# A minibinder against a bacterial HEAT repeat domain-containing protein

Target, a bacterial HEAT repeat domain-containing protein: MSKVRIKKIQKRNSNFGRRLLTKCLILGLRIKSVDVRTYILQALGKIGDELADPIILDAAKSKDNTIRRFAISALADIGNDRAIDAIIDALNDKESDIRATAAMSLGLLGDMKAEDQLIKLLDDEDDSVRTQAIIALGNLRSNKAFTKLNQMTLTETNEWIRRYISQAIIEIEGGHRS

Starting minibinder: MSEEELIKKMAKPAVAAAKKHAKYRKIVKKGSNGSGKDRKKLKKADKEFFDDLEDLAEEGFEEFEEEKE

Here is the predicted structure of the unmutated complex.
């Protein structure tokens, strides 16, 4: 194959190949194996073709906790408005590891849309969920969380979590001085 | 061959690649304690998966182009 033909194929191939892979992987989700489905969801999130967005959004509502968690991670890779809305909904999930994963993802994405829901998670019964909400609000530099975080330094019994509260307060104060 | 027929033909190898790499990733994670060596193995496995998928996409593109001739 000549160098000219190879360059032509690579040029034409970038969007076609990505779309072909996306369609193939979507069809592959008919397989019932949870392990295979989670790997396919991960790949779809990394490819980033918007054709997969409805499938990943539906997987975030799966009855299977593992599928839901991997779908949330794939949505965080996508990062568009619909993905962020779905991750915010996951902050109300019955499973604490899914709530914690959603809180972490929103803090890393940095979208202020989640601020009020993350503040509600400061009262979560699960230590890991509270920890991730505190870190996320620090990352967001949430002025709105400042009073609540200060009150929590007086009432939070877990010494490890109090350290995260102090760090988040520092991050929020640092953001205001810029 | 229609685009839909090509997609159905290619989906089976794509799923097989996902199965292979999911199994390998699971084996590596069972032996992992978070060491840098284990994270490097997992990154390599993910790269190999995407390389396999890119090879499949290239084969499908070449087959699609040849039938247009």
């Amino acid at each position: 194959m000549s160098k000219v033909r190879i360059k032509k194929i690579q040029k034409r191939n970038s969007n076609f190949g990505r779309r072909l892979l996306t369609k193939c992987l979507i069809l592959g989700l008919r397989i019932k194996s949870v392990d295979v489905r989670t790997y396919i969801l991960q790949a779809l999130g990394k490819i980033g073709d918007e054709l997969a967005d409805p499938i990943i959004l539906d997987a975030a509502k799966s009855k299977d906790n593992t599928i839901r968690r991997f779908a949330i991670s794939a949505l965080a890779d996508i990062g568009n408005d619909r993905a962020i809305d779905a991750i915010i909904d996951a902050l109300n999930d019955k499973e604490s590891d899914i709530r914690a994963t959603a809180a972490m993802s929103l803090g890393l994405l940095g979208d202020m849309k989640a601020e009020d829901q993350l503040i509600k998670l400061l009262d979560d019964e699960d230590d890991s969920v509270r920890t991730q909400a505190i870190i996320a609000l620090g990352n967001l530099r949430s002025n709105k969380a400042f009073t609540k975080l200060n009150q929590m330094t007086l009432t939070e019994t877990n010494e490890w979590i109090r350290r995260y509260i102090s760090q988040a307060i520092i991050e929020i104060e640092g953001g205001h001085r810029s | 061959m229609s685009e839909e027929e090509l997609i159905k033909k290619m989906a089976k190898p794509a799923v097989a690649a996902a199965k292979k790499h999911a199994k390998y990733r699971k084996i590596v994670k069972k032996g992992s304690n978070g060491s840098g060596k284990d994270r490097k193995k997992l990154k390599k496995a993910d790269k190999e998966f995407f390389d396999d998928l890119e090879d499949l996409a290239e084969e499908g593109f070449e087959e699609f182009e040849e039938e247009k001739e």

All structures here are computed rather than measured, so every effect on binding is a prediction.

## Around the target's Tyr39 and Phe16

In round 1, F49Q is predicted to weaken the association relative to the starting sequence, which remains the working design. Phe49, on the binder's second helix, rests against the target's Tyr39 and Ala43, whereas the glutamine variant cannot be placed reliably. This patch probably suits a broad ring better than a flexible amide.

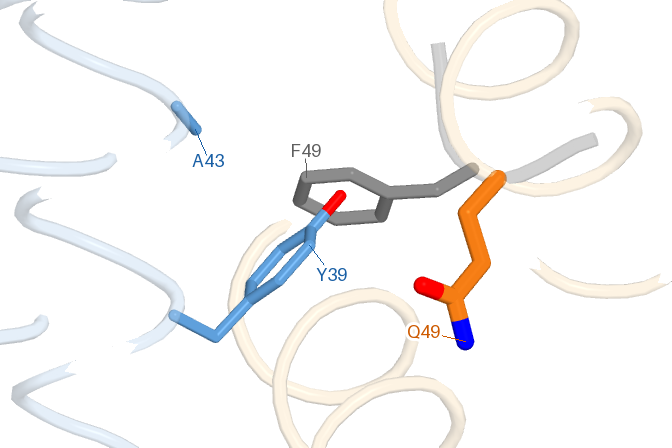
F49Q beside the target's Tyr39 and Ala43, with the old side chain gray, the new one orange and target residues blue. These views use one predicted model apiece and draw its polar contacts as dashes; some don't hold up in repeat predictions, and the text doesn't count them.

The I7V+K8E+M10Y+F64W variant of round 2 is a stronger predicted binder and becomes the working design. On the binder's first helix, Val7 keeps isoleucine's contacts with the target's Lys23 and Cys24 and adds Leu20. Glu8 gives up lysine's faint contact with the target's Leu27, and Tyr10, like methionine, only grazes Cys24. On the second helix, Trp64 takes over from phenylalanine against the target's Phe16. No single substitution can be given the credit.

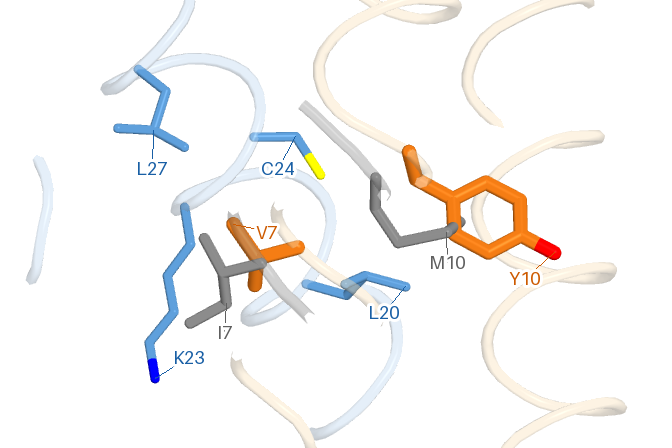
I7V and M10Y with the target's Leu20, Lys23, Cys24 and Leu27.

Predicted affinity after R25Q, in round 3, stands about level with that of the working design, so arginine stays. The binder's Arg25, on the first helix, touches the target's Tyr39 and Phe70 and hydrogen-bonds to Gln42. Glutamine retains only the Tyr39 contact, suggesting that the others contribute little.

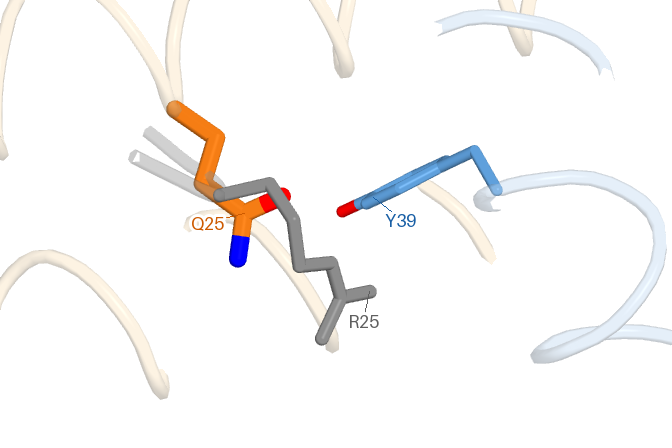
R25Q beside the target's Tyr39, with the old binder laid onto the new pose.

In round 4, E3Y greatly strengthens the modeled association and is carried forward. Near the start of the binder's first helix, Glu3 touches the target's Phe16 and forms a salt bridge with Lys23. Tyrosine lies against both, and the binder's Leu6 gains contacts with the target's Phe16 and Leu20. Covering a phenyl ring and the hydrocarbon stem of a lysine appears to be worth more than an exposed charge pair.

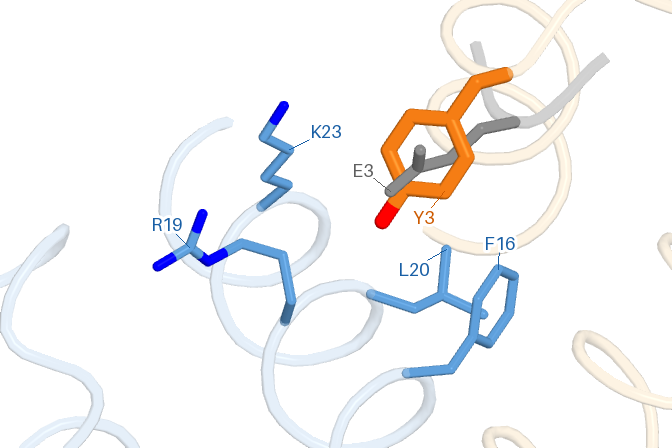
E3Y among the target's Phe16, Arg19, Leu20 and Lys23.

## From the target's Leu27 to its Arg12 loop

Round 5's A11M variant is a weaker predicted binder than the working design and is set aside. Ala11, on the binder's first helix, fits against the target's Cys24 and Leu27. Methionine keeps only Cys24, and the binder's Arg25 and Asp46 lose hydrogen bonds to the target's Gln42. The longer side chain may shift the way the helices sit.

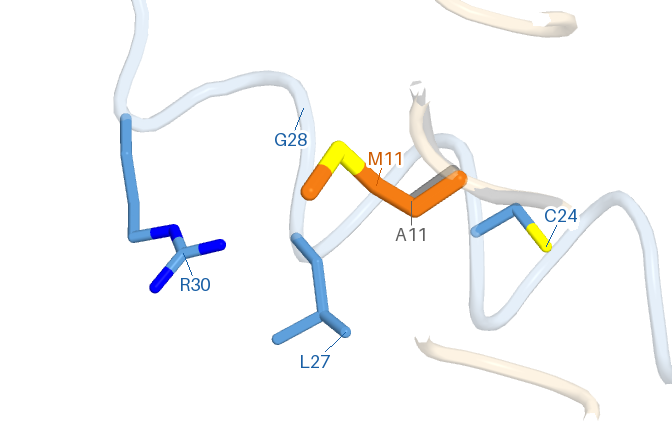
A11M with the target's Cys24, Leu27, Gly28 and Arg30.

In round 6, computed affinity after E8L+K19R+L53K+F61Y stands far below that of the working design, and none of these substitutions is kept. Beforehand, the binder's Glu8 pairs with the target's Arg30, Lys19 touches Val36, Leu53 meets Leu21, and Phe61 lies against Asn13 and Phe16. The variant has no dependable modeled arrangement. Placing a charge against the target's Leu21 is a plausible cause, but this round cannot separate the effects.

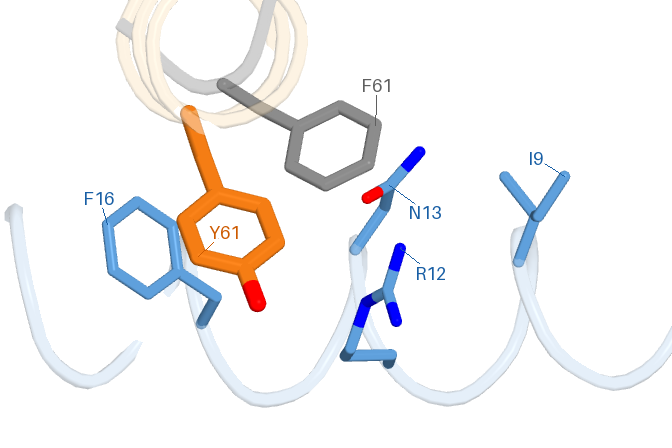
F61Y near the target's Ile9, Arg12, Asn13 and Phe16.

E54Y, in round 7, leaves the predicted association essentially unaltered and is not adopted. Glu54, on the binder's second helix, has no persistent partner at this stage. Tyrosine reaches the target's Lys8, while the hydrogen bond from the binder's Arg25 to the target's Gln42 disappears. An added contact at the rim need not bring a net gain.

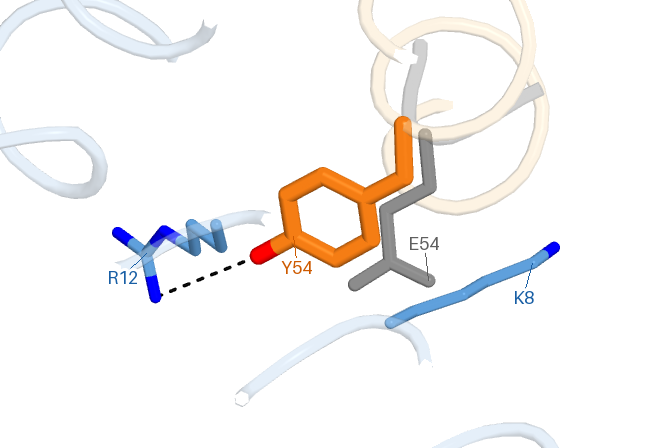
E54Y near the target's Lys8 and Arg12.

The F61E variant of round 8 is expected to bind more strongly and becomes the working design. Phe61, late in the binder's second helix, leans on the target's Asn13 and Phe16. Glutamate still touches Phe16 and adds a hydrogen bond to Ser14, while the binder's Glu54 and Glu58 form salt bridges with the target's Arg12. This polar, positively charged loop seems to favor an acidic neighbor over a ring.

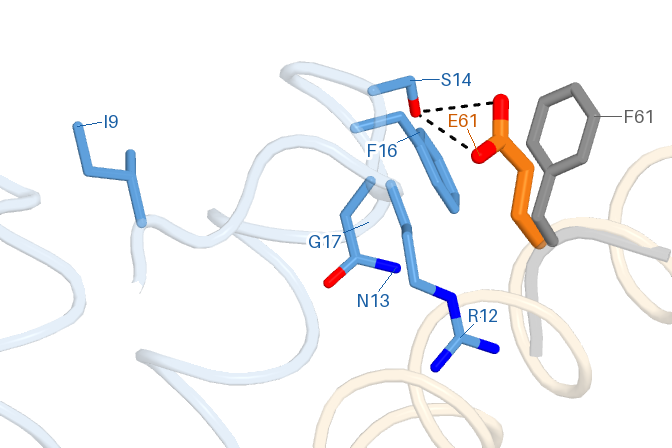
F61E with the target's Arg12, Asn13, Ser14 and Phe16.

## Where the helices face each other

Modeled affinity after A57Y, in round 9, falls far below that of the working design, which keeps alanine. Ala57, on the binder's second helix, nestles against the target's Asn13, Gly17 and Leu21. Tyrosine retains Gly17 and Leu21 but loses Asn13, and the bond between the binder's Glu61 and the target's Ser14 breaks. Glycine lets a neighboring helix come very close, so a large ring opposite it probably acts as a wedge.

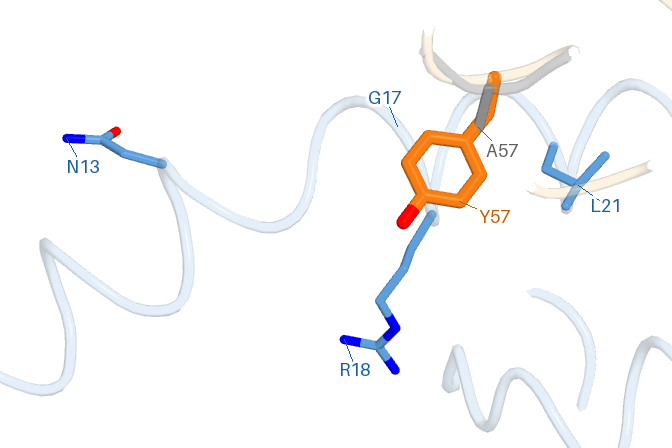
A57Y with the target's Asn13, Gly17, Arg18 and Leu21.

In round 10, A18Q is predicted to weaken the association sharply and is discarded. Ala18, on the binder's first helix, makes only glancing contact with the target's Val36, Tyr39 and Ile40, and the glutamine variant yields no trustworthy complex. A lightly touching alanine may still occupy a space too tight and nonpolar for an amide.

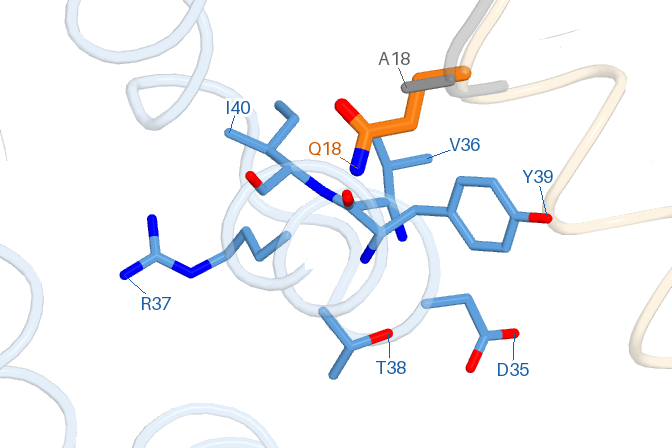
A18Q near the target's Val36, Tyr39 and Ile40, with the variant laid onto the earlier design's pose.

Round 11's E58Q variant is about the same as the working design in predicted binding, and glutamate stays. The binder's Glu58, on the second helix, forms a salt bridge with the target's Arg12, while neutral glutamine finds no lasting partner. That bridge seems dispensable, perhaps because the binder's Glu54 can pair with the same arginine.

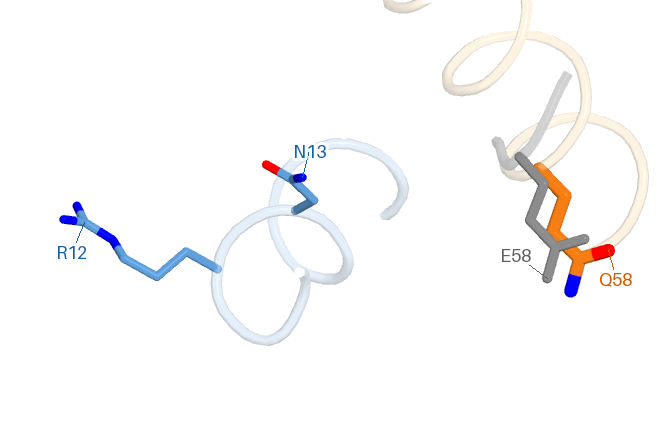
E58Q beside the target's Arg12 and Asn13.

In round 12, expected affinity after G60T stands far below that of the working design, so glycine remains. Gly60, in the binder's second helix, just brushes the target's Leu20. With threonine, the binder's position on the target becomes uncertain. A branched side chain could crowd that leucine or strain the helix, and the contacts do not settle which.

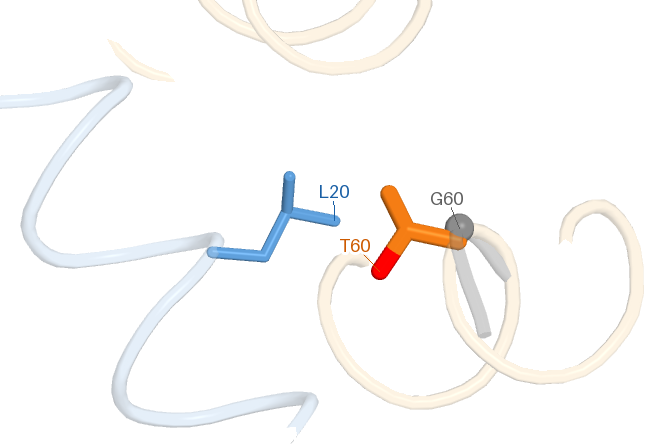
G60T beside the target's Leu20.

L53E, in round 13, greatly weakens the computed association and is rejected. The binder's Leu53 normally meets the target's Leu21, but no convincing complex emerges with glutamate. Burying a charge beside a leucine costs favorable interactions with water and offers little in return. That inference also fits round 6, where lysine occupies this position.

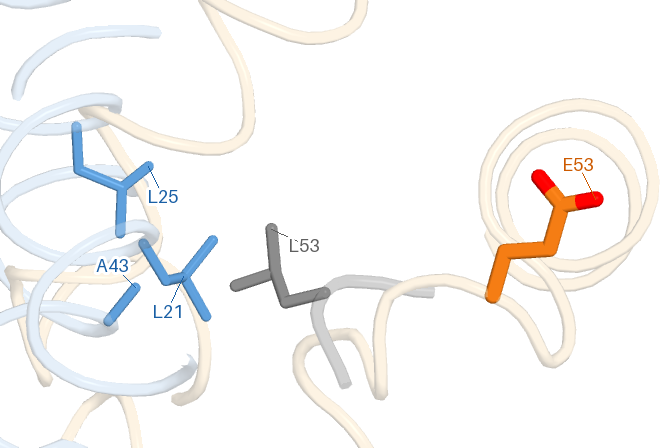
L53E near the target's Leu21, Leu25 and Ala43, with the variant laid onto the earlier design's pose.

## The target's Tyr39 and Cys24 patches

The F49Y variant of round 14 is a stronger predicted binder and takes over as the working design. The binder's Tyr49 preserves phenylalanine's contacts with the target's Tyr39 and Ala43 and adds a hydrogen bond to the Tyr39 backbone, although the binder's Asp46 loses its own bond to that residue. Together with round 1, this suggests that polarity helps here when an aromatic ring carries it.

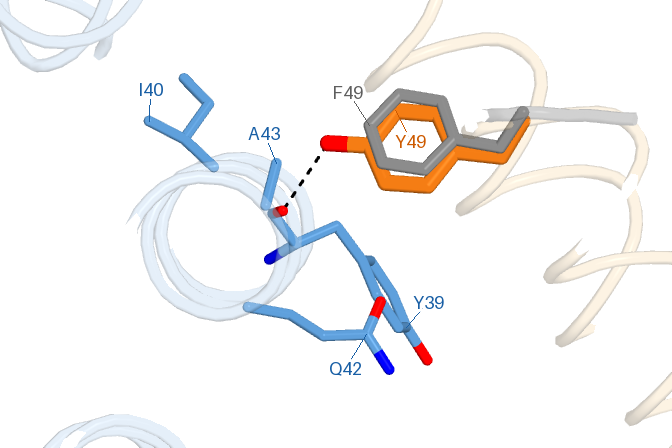
F49Y with the target's Tyr39, Ile40, Gln42 and Ala43.

Predicted affinity after R25M, in round 15, stands far below that of the working design, and arginine is retained. The binder's Arg25 now both lies against and hydrogen-bonds to the target's Tyr39, whereas the methionine variant lacks a well-defined placement. Since glutamine is tolerated in round 3, albeit in an earlier design, a polar tip may matter more than positive charge.

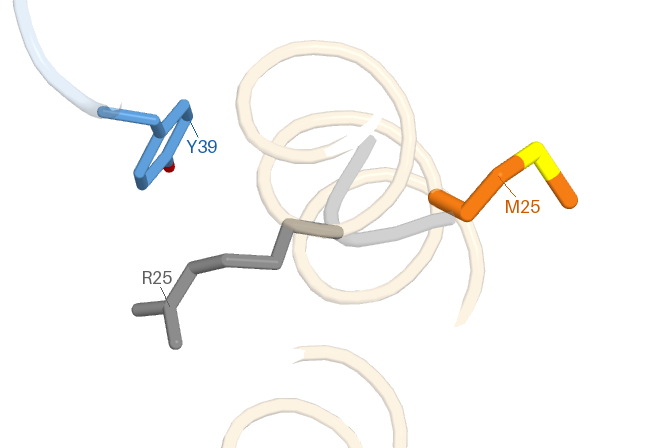
R25M beside the target's Tyr39, with the variant laid onto the earlier design's pose.

In round 16, V7W is predicted to weaken the association severely, and valine stays. The binder's Val7 sits against the target's Lys23 and Cys24, and tryptophan leaves the modeled complex in doubt. A site that accommodates isoleucine or valine probably lacks room for an indole ring.

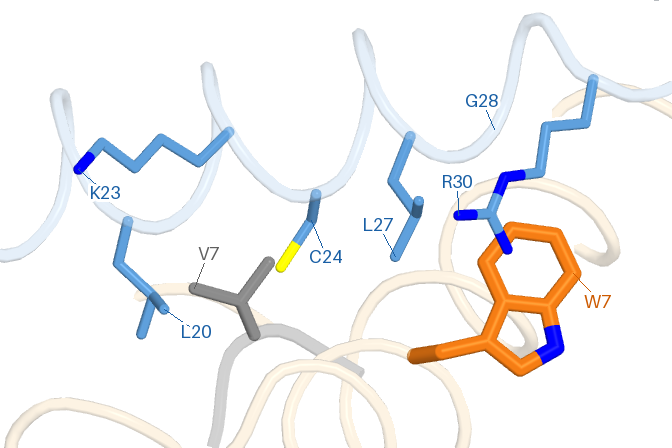
V7W near the target's Leu20, Lys23, Cys24 and Leu27, with the variant laid onto the earlier design's pose.

## The rim at the target's Arg12 and Asn13

Round 17 revisits E54Y, and the variant is about the same as the working design in expected binding, so it is not kept. The binder's Glu54 now forms a salt bridge with the target's Arg12, touches Asn13 and makes a backbone hydrogen bond with it. Tyrosine exchanges these for contact with the target's Leu21, apparently an even trade.

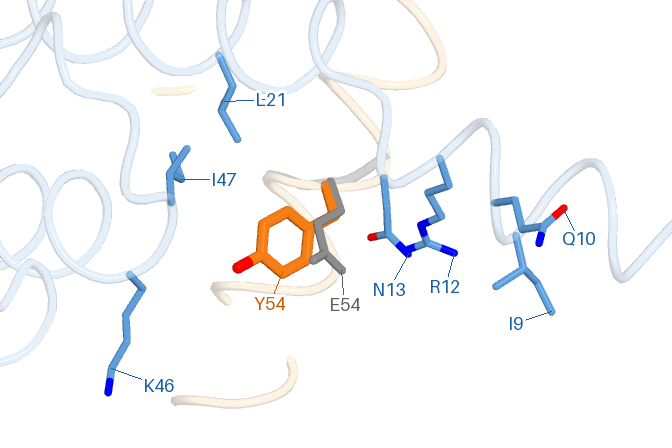
E54Y with the target's Arg12, Asn13 and Leu21.

In round 18, computed affinity after E58D stands roughly level with that of the working design, which is left unchanged. The binder's shorter Asp58 hydrogen-bonds to the target's Asn13 instead of pairing with Arg12. As in round 11, that particular salt bridge appears optional.

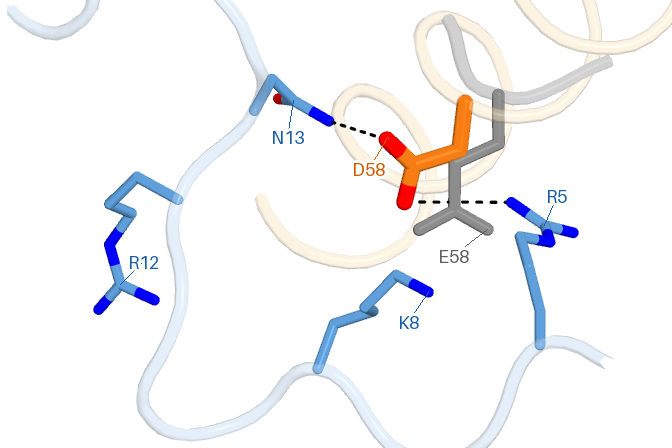
E58D near the target's Arg12 and Asn13.

## The interface as a whole

The best design is that of round 14, carrying E3Y+I7V+K8E+M10Y+F49Y+F61E+F64W. It is predicted to bind far more strongly than the starting minibinder, with a confidently modeled interface.

Final sequence: MSYEELVEKYAKPAVAAAKKHAKYRKIVKKGSNGSGKDRKKLKKADKEYFDDLEDLAEEGEEEWEEEKE

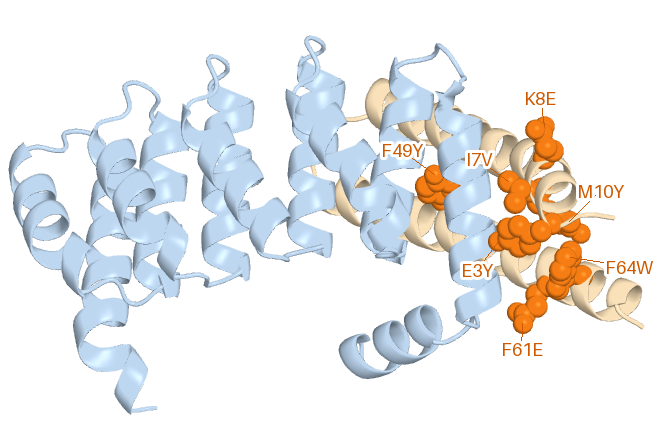
The final complex, with the target pale blue, the binder pale orange and side chains that differ from the start as orange spheres.

The predictions favor aromatic side chains on both sides of a closely fitted, nonpolar center. The binder's Tyr3 covers the target's Phe16, Leu20 and Lys23, while its Tyr49 lies against the target's Tyr39 and Ala43 and bonds to the backbone. The binder's Trp64 also meets the target's Phe16, though its contribution is never isolated.

In the center, the models favor a compact aliphatic residue at binder position 7, alanine at 11, 18 and 57, glycine at 60, and leucine at 53 opposite the target's Leu21. At the edges, they favor a polar side chain at binder position 25 beside the target's Tyr39, and glutamate at 61 beside the target's Ser14. Binder positions 54 and 58 tolerate the alternatives tried.

The changes to avoid, by these predictions, are added bulk where the helices approach closely, a charge at binder position 53, loss of the ring at 49 and methionine at 25.